The target was the small ribosomal subunit protein bS6 from Bacillota: MREYETMYILDPELDEESINGLVDKFKALIEERGGEVKEIDRWGKRRLAYPISHRKEGYYVVMNFSATPSAAQEMERVFKITTGVLRHIIFRKDK

The starting binder was a nanobody, numbered here sequentially rather than by an antibody scheme: QVQLVESGGGLVQPGGSLRLSCAASRSSSGLLSMGWYRQAPGKERESVASHKDDGTIRYADSVKGRFTISRDNAKNTVYLQMNSLKPEDTAVYYCTTLDAEEFERSWGQGTQVTVSS

Predicted starting complex, target first:
């Protein structure tokens, strides 16, 4: 088990239900693989430093969790193929 | 890109107080949060307090009521007032920022706080 932090940006045009669904999806992905989600921080809509897919805003989420490297790798794969995820990064916290 | 400079650590007796300061460089805009983590010998680094750019504040349960975080956005500086210090608070305290523009978390070098009689 390793400590991770992920920050991801969701399409600001998504409604609240869709945003909640995506946040729950990534939480469940970690938990179903034996991980523990320690904190989810919803930063909300914020102006982007540069446009992404012509968006000037994004909905920022930060999640702190413990997981196996393989579970974190699977979450990265799912981020890449999930409609509505504009940007993501997964960062190890153990250093 | 963001450089963090901590100060204010030291040796203090139980029940005493210290005030930590952390100045962030102005090389980057978009700091979403500034805050403090700590690492005691043989333990994992843990969150102590955070201050979001919208004013939201969080504390670890172990420090609630004893520690106060404040932020001066004009100076990109965060402060941690530590009161009623206990030996359990002995640790290296790290300033940290979450940077939306660089899409990363940055850490300072740390400042030692030692609480012993």
């Amino acid at each position: 088990m390793r400590e991770y932090e992920t920050m991801y940006i969701l399409d600001p045009e998504l409604d609240e239900e869709s945003i909640n669904g995506l946040v729950d999806k990534f939480k469940a992905l970690i938990e179903e693989r034996g991980g523990e989600v320690k904190e989810i921080d919803r930063w909300g809509k914020r102006r982007l430093a540069y446009p992404i897919s012509h968006r000037k805003e994004g909905y920022y989420v930060v999640m702190n969790f413990s997981a196996t490297p393989s579970a974190a790798q699977e979450m990265e794969r799912v981020f890449k193929i999930t409609t509505g995820v504009l940007r993501h990064i997964i960062f190890r916290k153990d250093k | 890109q963001v450089q963090l400079v901590e100060s204010g650590g030291g040796l203090v007796q139980p029940g005493g107080s210290l005030r930590l300061s952390c100045a962030a460089s102005r090389s980057s805009s978009g700091l979403l949060s500034m805050g403090w983590y700590r690492q005691a010998p043989g333990k994992e680094r843990e969150s102590v307090a955070s201050h979001k750019d919208d004013g939201t504040i969080r504390y670890a349960d172990s420090v609630k009521g004893r520690f106060t975080i404040s932020r001066d956005n004009a100076k990109n500086t965060v402060y941690l007032q530590m009161n009623s210090l206990k030996p359990e608070d002995t640790a290296v305290y790290y300033c940290t920022t979450l940077d939306a523009e660089e899409f990363e978390r940055s850490w300072g070098q740390g400042t030692q706080v030692t609480v012993s009689s």

The site lay mostly on the target's strands. It included a largely hydrophobic patch (Met7, Ile9, Tyr60, Val62, Ile89, Phe91), Trp43 with Arg46 nearby, and the acidic Glu5, Glu39 and Asp41. The nanobody's CDR3 covered the patch, while CDR1 and CDR2 met around target Trp43. All structures were computed, as was every verdict on whether an edit strengthened, weakened or preserved binding; nothing was measured.

Round 1 combined L32I and F103G, and the variant was predicted to bind far worse than the start. Binder Leu32 in CDR1 had rested against target Trp43 and Arg46, and Phe103 in CDR3 against target Met7, Ile9, Arg87, His88 and Ile89. No reliable complex emerged. Glycine leaves nothing to fill the ring's space, a likely cause, although the altered branching at 32 may have contributed.

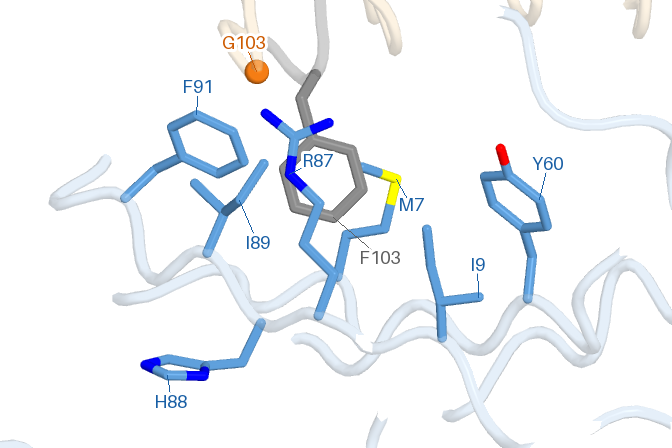
F103G beside target Met7, Ile9, Tyr60 and Ile89, with the old side chain in gray, the new in orange and target residues in blue. In every panel, a dashed line is a polar contact in that particular model; the description keeps to bonds found in a majority of the models.

Round 2 tried K52Y alone, which was predicted to be very damaging. Binder Lys52 in CDR2 had formed a salt bridge with target Asp41 while lying against Trp43. The variant could not be placed with confidence. Tyrosine can stack on tryptophan, but it is bulky and uncharged, so it presumably could not do both jobs.

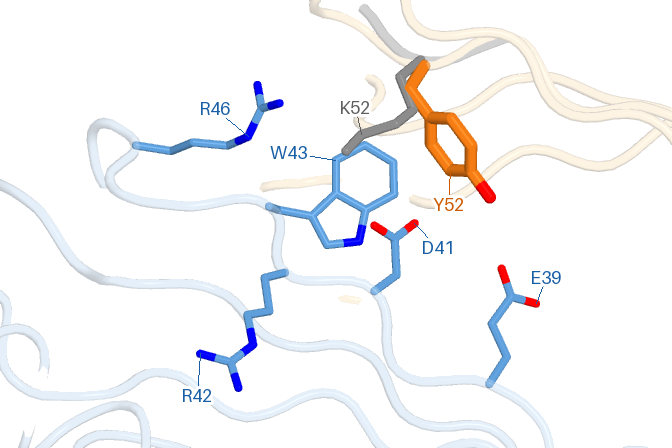
K52Y laid onto the earlier design's pose, near target Glu39, Asp41 and Trp43.

In round 3, K52G with R58M also gave far worse predicted binding. These CDR2 edits removed the positive charges that had paired Lys52 with target Asp41 and Arg58 with target Glu39. The binding geometry became uncertain, plausibly because that acidic stretch had lost its partners.

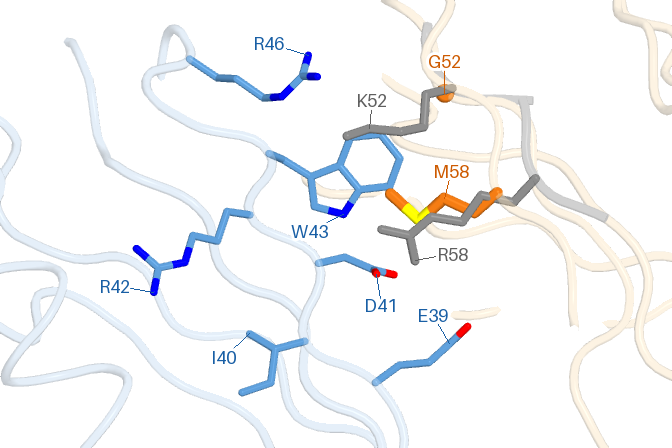
K52G and R58M near target Glu39, Asp41 and Trp43.

Round 4 paired L31F with K52Y and was predicted to bind far worse, again without a dependable model. Binder Leu31 in CDR1 had made no consistent contact with the target. Since K52Y was already very damaging alone, this showed only that Phe31 did not rescue it.

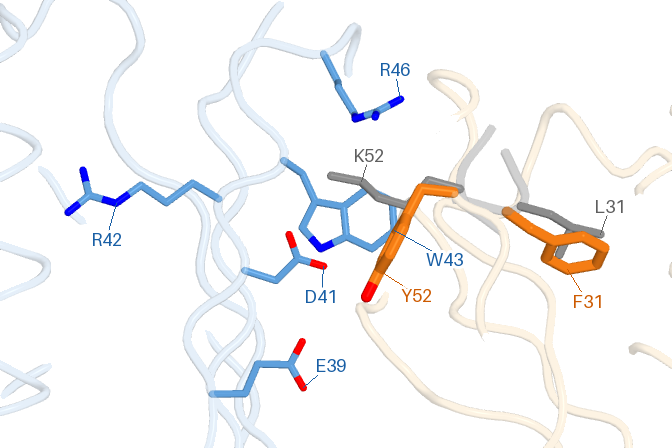
K52Y and L31F laid onto the earlier design's pose, with target Asp41, Trp43 and Arg46.

R58G and F103M, in round 5, were predicted to be damaging. Glycine gave up the salt bridge to target Glu39, and methionine put a flexible chain where a flat ring had met the hydrophobic patch. Either could explain why the complex no longer settled convincingly.

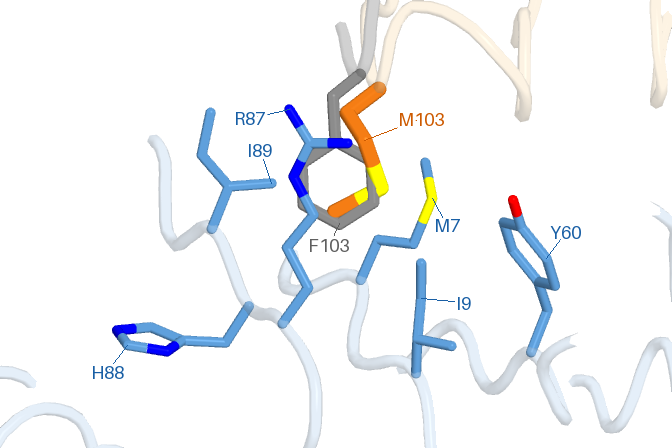
F103M among target Met7, Ile9, Tyr60 and Ile89.

Round 6 introduced L32Y and R58Y, and the design was predicted to bind worse. One tyrosine added bulk where leucine had fitted against target Trp43 and Arg46, and the other removed the charge facing target Glu39. With no trustworthy structure, crowding and lost charge pairing both remained possible.

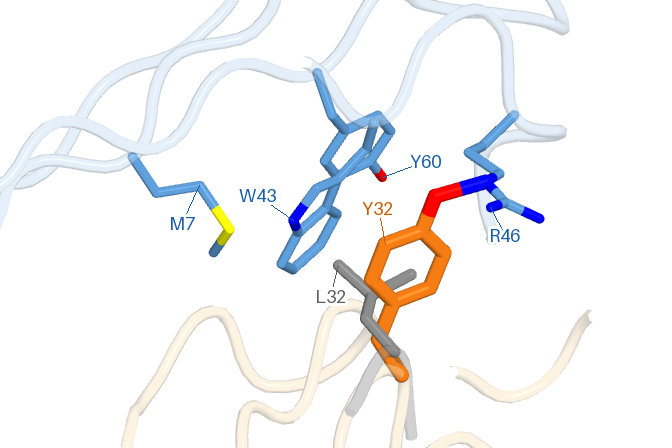
L32Y near target Trp43, Arg46 and Tyr60.

Round 7 made the single edit F103W, which was predicted to be damaging. Tryptophan kept the aromatic character that Phe103 had offered target Met7, Ile9 and Ile89, yet its placement was uncertain. I would infer that this spot cared about size and shape as well as hydrophobicity.

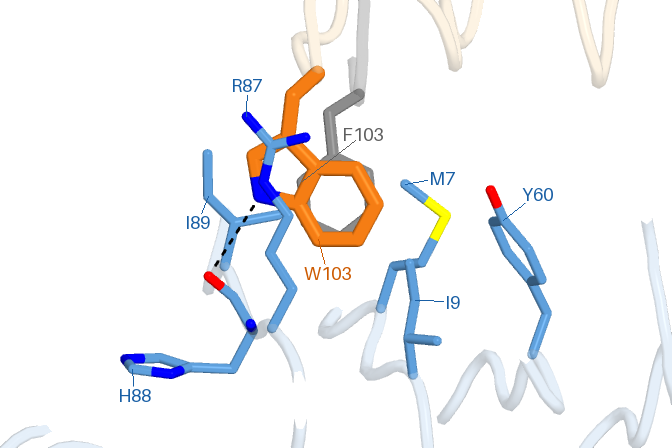
F103W with target Met7, Ile9, Arg87 and Ile89.

In round 8, S33Y with D53E was predicted to be tolerated, binding about as well as the start. Binder Tyr33 in CDR1 touched target Trp43 as serine had, and Glu53 in CDR2 kept aspartate's salt bridge to target Arg46. The larger side chains found no new partners, and neither was kept.

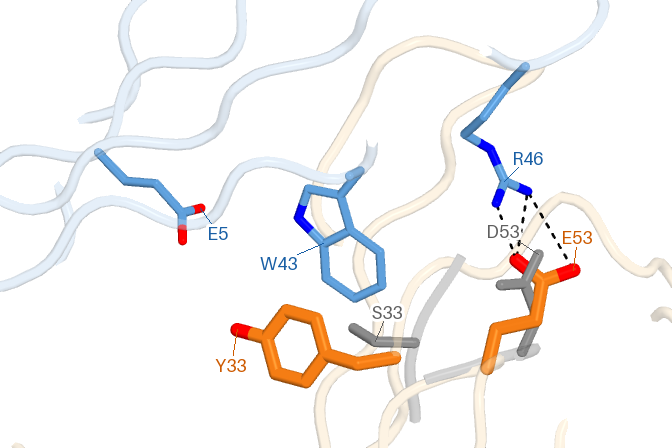
D53E and S33Y near target Glu5, Trp43 and Arg46.

Round 9 tested K52R and L98I, a pair predicted to bind worse. Binder Leu98 in CDR3 had sat against target Met7 and Val62, and Lys52 against Asp41 and Trp43. Charge and hydrophobicity were preserved, but no clear docking arrangement survived, suggesting that shape mattered at one or both positions.

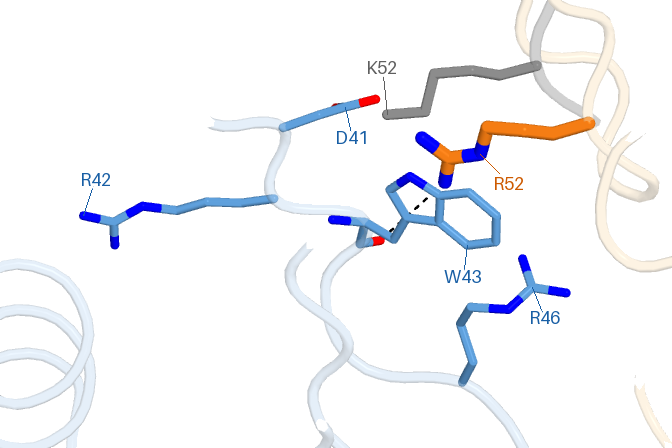
K52R near target Asp41, Trp43 and Arg46.

Round 10 brought I57T in CDR2 and E102L in CDR3, which together were predicted to be advantageous. Neither position touched the target consistently, before or after. Elsewhere, binder Phe103 gained contact with target Tyr60, and Asp53 came against target Trp43 while Ser33 left it. The loops may have shifted, but the contacts did not show how either edit helped. Both were carried forward into the best design so far.

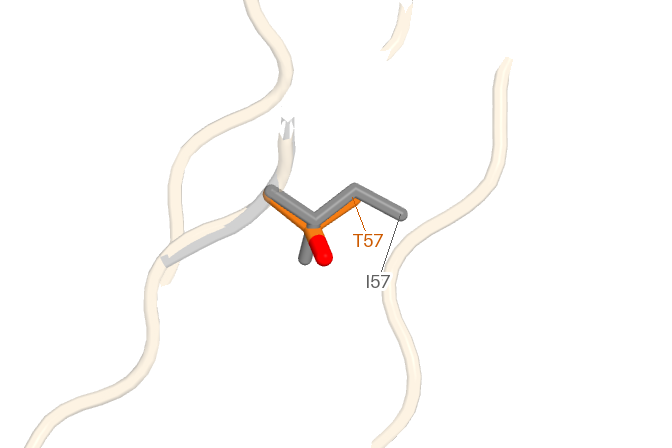
I57T, with the old binder laid onto the new pose and no target residue close enough to draw.

With D53N in round 11, the nanobody was predicted to bind better than the best design so far. Asn53 stayed against target Trp43 but lost the salt bridge to Arg46. Meanwhile binder Ser29 in CDR1 gained a backbone hydrogen bond to that arginine, and Leu98 made contact with target Met7. The salt bridge was evidently dispensable, perhaps because it barely repaid the cost of stripping water from a carboxylate. Asn53 was kept.

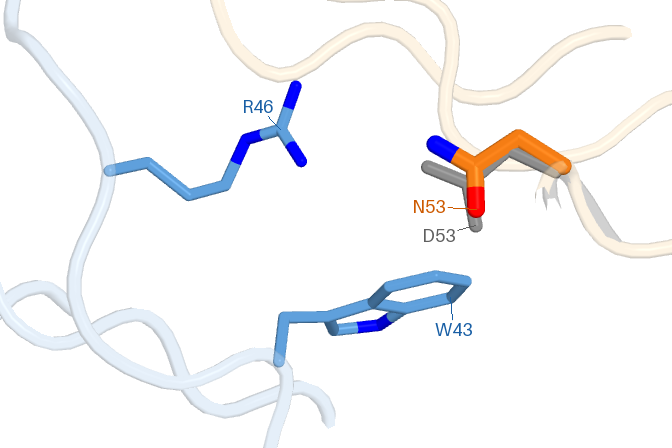
D53N beside target Trp43 and Arg46.

Round 12 added F103L and R105Y to that design, and the pair was predicted to be very damaging. Binder Arg105 in CDR3 had formed a salt bridge with target Glu5 and leaned on Phe91. Tyrosine could not supply that charge, and leucine probably covered less of the patch than Phe103 had. The resulting model was too uncertain to assign contacts.

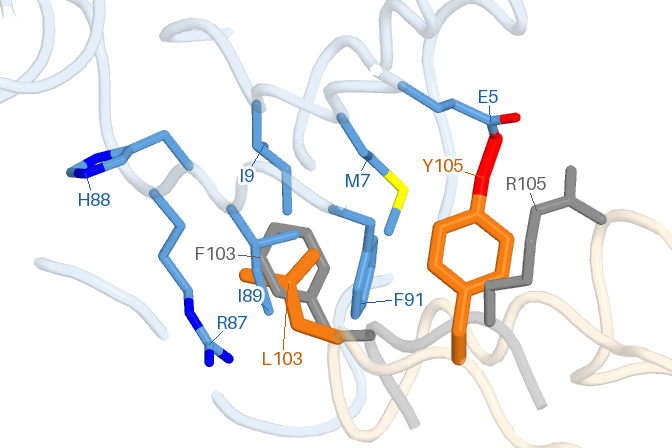
F103L and R105Y with target Glu5, Met7, Ile89 and Phe91.

S33D and N53S followed in round 13 and were predicted to improve binding. Binder position 33, by then without a steady contact, now held a negative charge near target Glu5, while Ser53 only grazed target Trp43. Binder Asp54 came against Trp43 and Arg105 against target Lys93, but Leu32 lost target Arg46 and Leu98 lost target Glu5. A smaller residue at 53 may have let CDR2 reseat, although like charges side by side would normally be a cost, and the contacts did not clearly explain the gain. This became the best design so far.

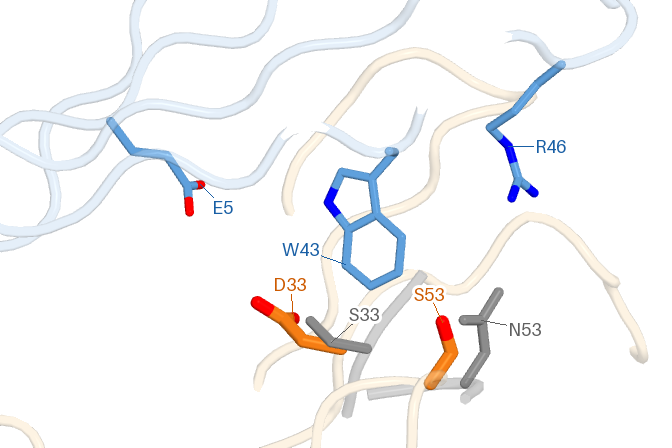
N53S and S33D near target Glu5, Trp43 and Arg46.

Round 14 tried K52P, which was predicted to bind worse than that design. Lys52 had by then been pairing with both target Glu39 and Asp41, and proline kept only the contact with Trp43. Binder Arg58 picked up Asp41 and Leu32 regained target Arg46, while Arg105 lost target Lys93. Touching the tryptophan was apparently not enough without lysine's charged tip, though proline may also have constrained the backbone.

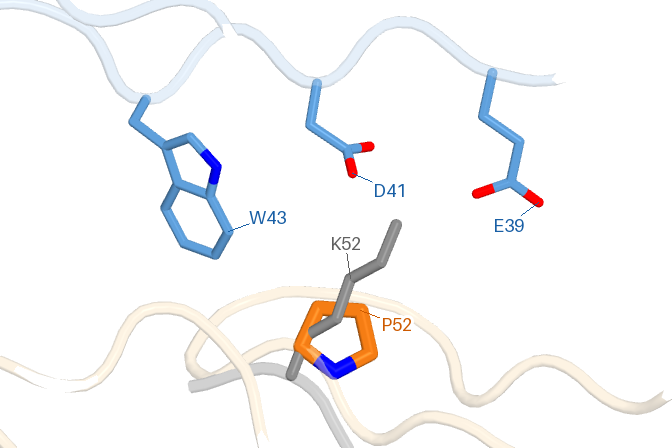
K52P beside target Glu39, Asp41 and Trp43.

In round 15, A100R with F103Y was predicted to be severely damaging. In CDR3, Arg100 kept alanine's contact with target Tyr60, reached Met7 and hydrogen-bonded to the backbone of target Arg47. However, Tyr103 held only target Met7, Ile9 and Arg87, losing Tyr60, His88 and Ile89. The binder's Ser29 hydrogen bond also went, as did the contacts of Leu98 with target Met7 and Arg105 with target Phe91. The long arginine, the added hydroxyl or both probably lifted CDR3 out of its close fit.

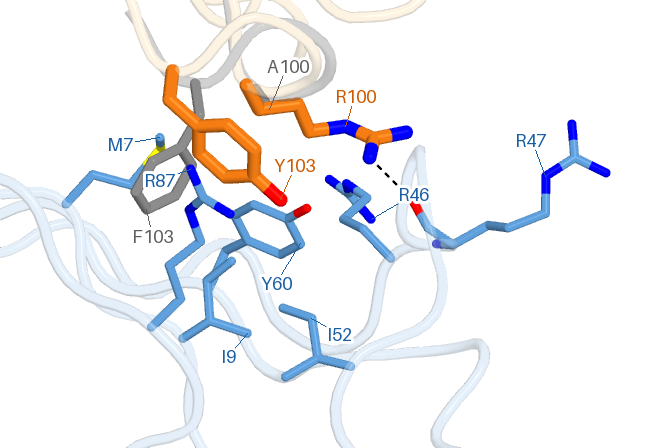
F103Y and A100R with target Met7, Ile9, Arg47 and Tyr60.

Round 16 combined F103I and R105H, giving far worse predicted binding and no credible complex. Isoleucine lacks the flat face that Phe103 had presented to the patch. Histidine is shorter than arginine and mostly neutral, so it was unlikely to preserve the salt bridge to target Glu5 or the reach to Phe91 and Lys93.

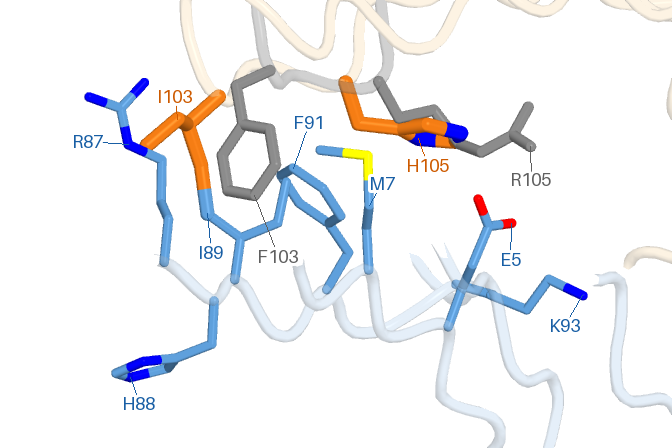
F103I and R105H near target Glu5, Met7, Ile89 and Phe91.

L32G and F103L, in round 17, were predicted to bind far worse. Glycine removed the binder side chain resting on target Trp43, and leucine again replaced the ring on the patch. The binder had no well-defined position, plausibly because both hydrophobic contacts were weakened together.

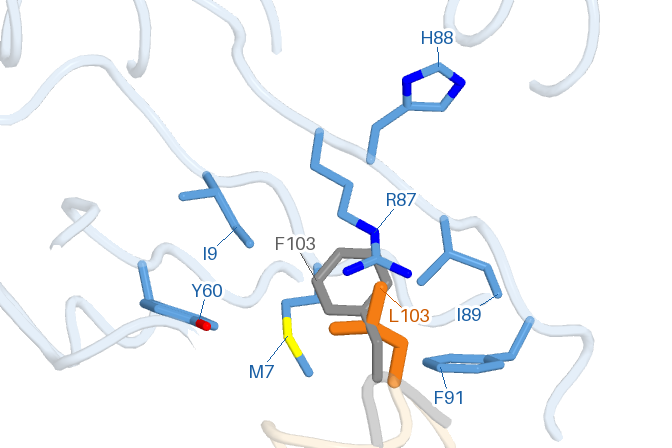
F103L among target Met7, Ile9, Tyr60 and Ile89.

Round 18 paired L32P with K52Y and was predicted to be very damaging. Both original residues had touched target Trp43, and lysine had also engaged Glu39 and Asp41. The complex could not be modelled reliably. K52Y alone had done similar harm to the starting design, so proline's share was unknown.

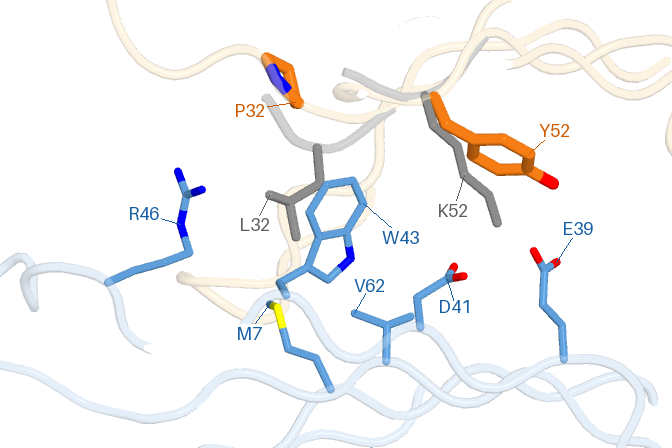
K52Y and L32P laid onto the earlier design's pose, near target Glu39, Asp41 and Trp43.

The best design overall came from round 13, carried S33D, D53S, I57T and E102L, and was predicted to bind far better than the start: QVQLVESGGGLVQPGGSLRLSCAASRSSSGLLDMGWYRQAPGKERESVASHKSDGTTRYADSVKGRFTISRDNAKNTVYLQMNSLKPEDTAVYYCTTLDAELFERSWGQGTQVTVSS

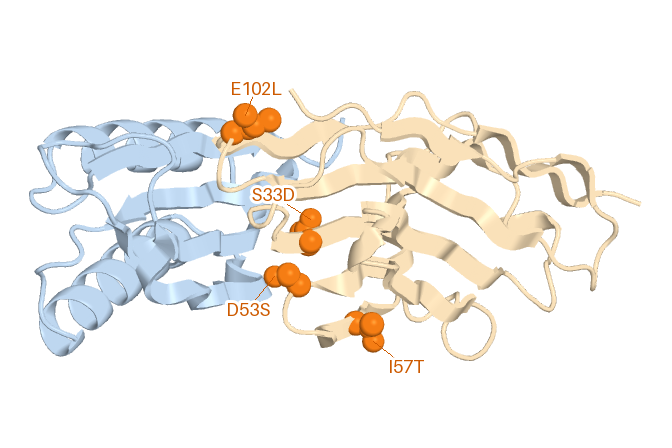
The final complex, with the target in pale blue, the binder in pale orange and side chains that differ from the start as orange spheres.

For this target, the predictions favored a closely fitted hydrophobic CDR3 flanked by positive charges. Binder position 103 wanted phenylalanine against target Met7, Ile9, Tyr60, Arg87, His88 and Ile89. Every variant replacing it fared worse, though only tryptophan was tested alone. Position 52 wanted lysine, lying against target Trp43 and pairing with Glu39 and Asp41. Tyrosine and proline each hurt there, and even arginine appeared only in a poorer variant.

The predictions also favored keeping binder Arg58 for target Glu39, Arg105 for target Glu5, Leu32 on target Trp43, Leu98 on target Met7, Val62 and Phe91, and a small Ala100 by target Tyr60. That evidence was weaker, because these residues were only ever changed alongside others.

The modelled gains came from the margins: a small, neutral, polar residue at binder position 53, and edits at 33, 57 and 102 whose separate contributions were never isolated. The things to avoid were reshaping the ring at 103, removing the positive charges facing the target's acids, and assuming that every salt bridge or added contact would help.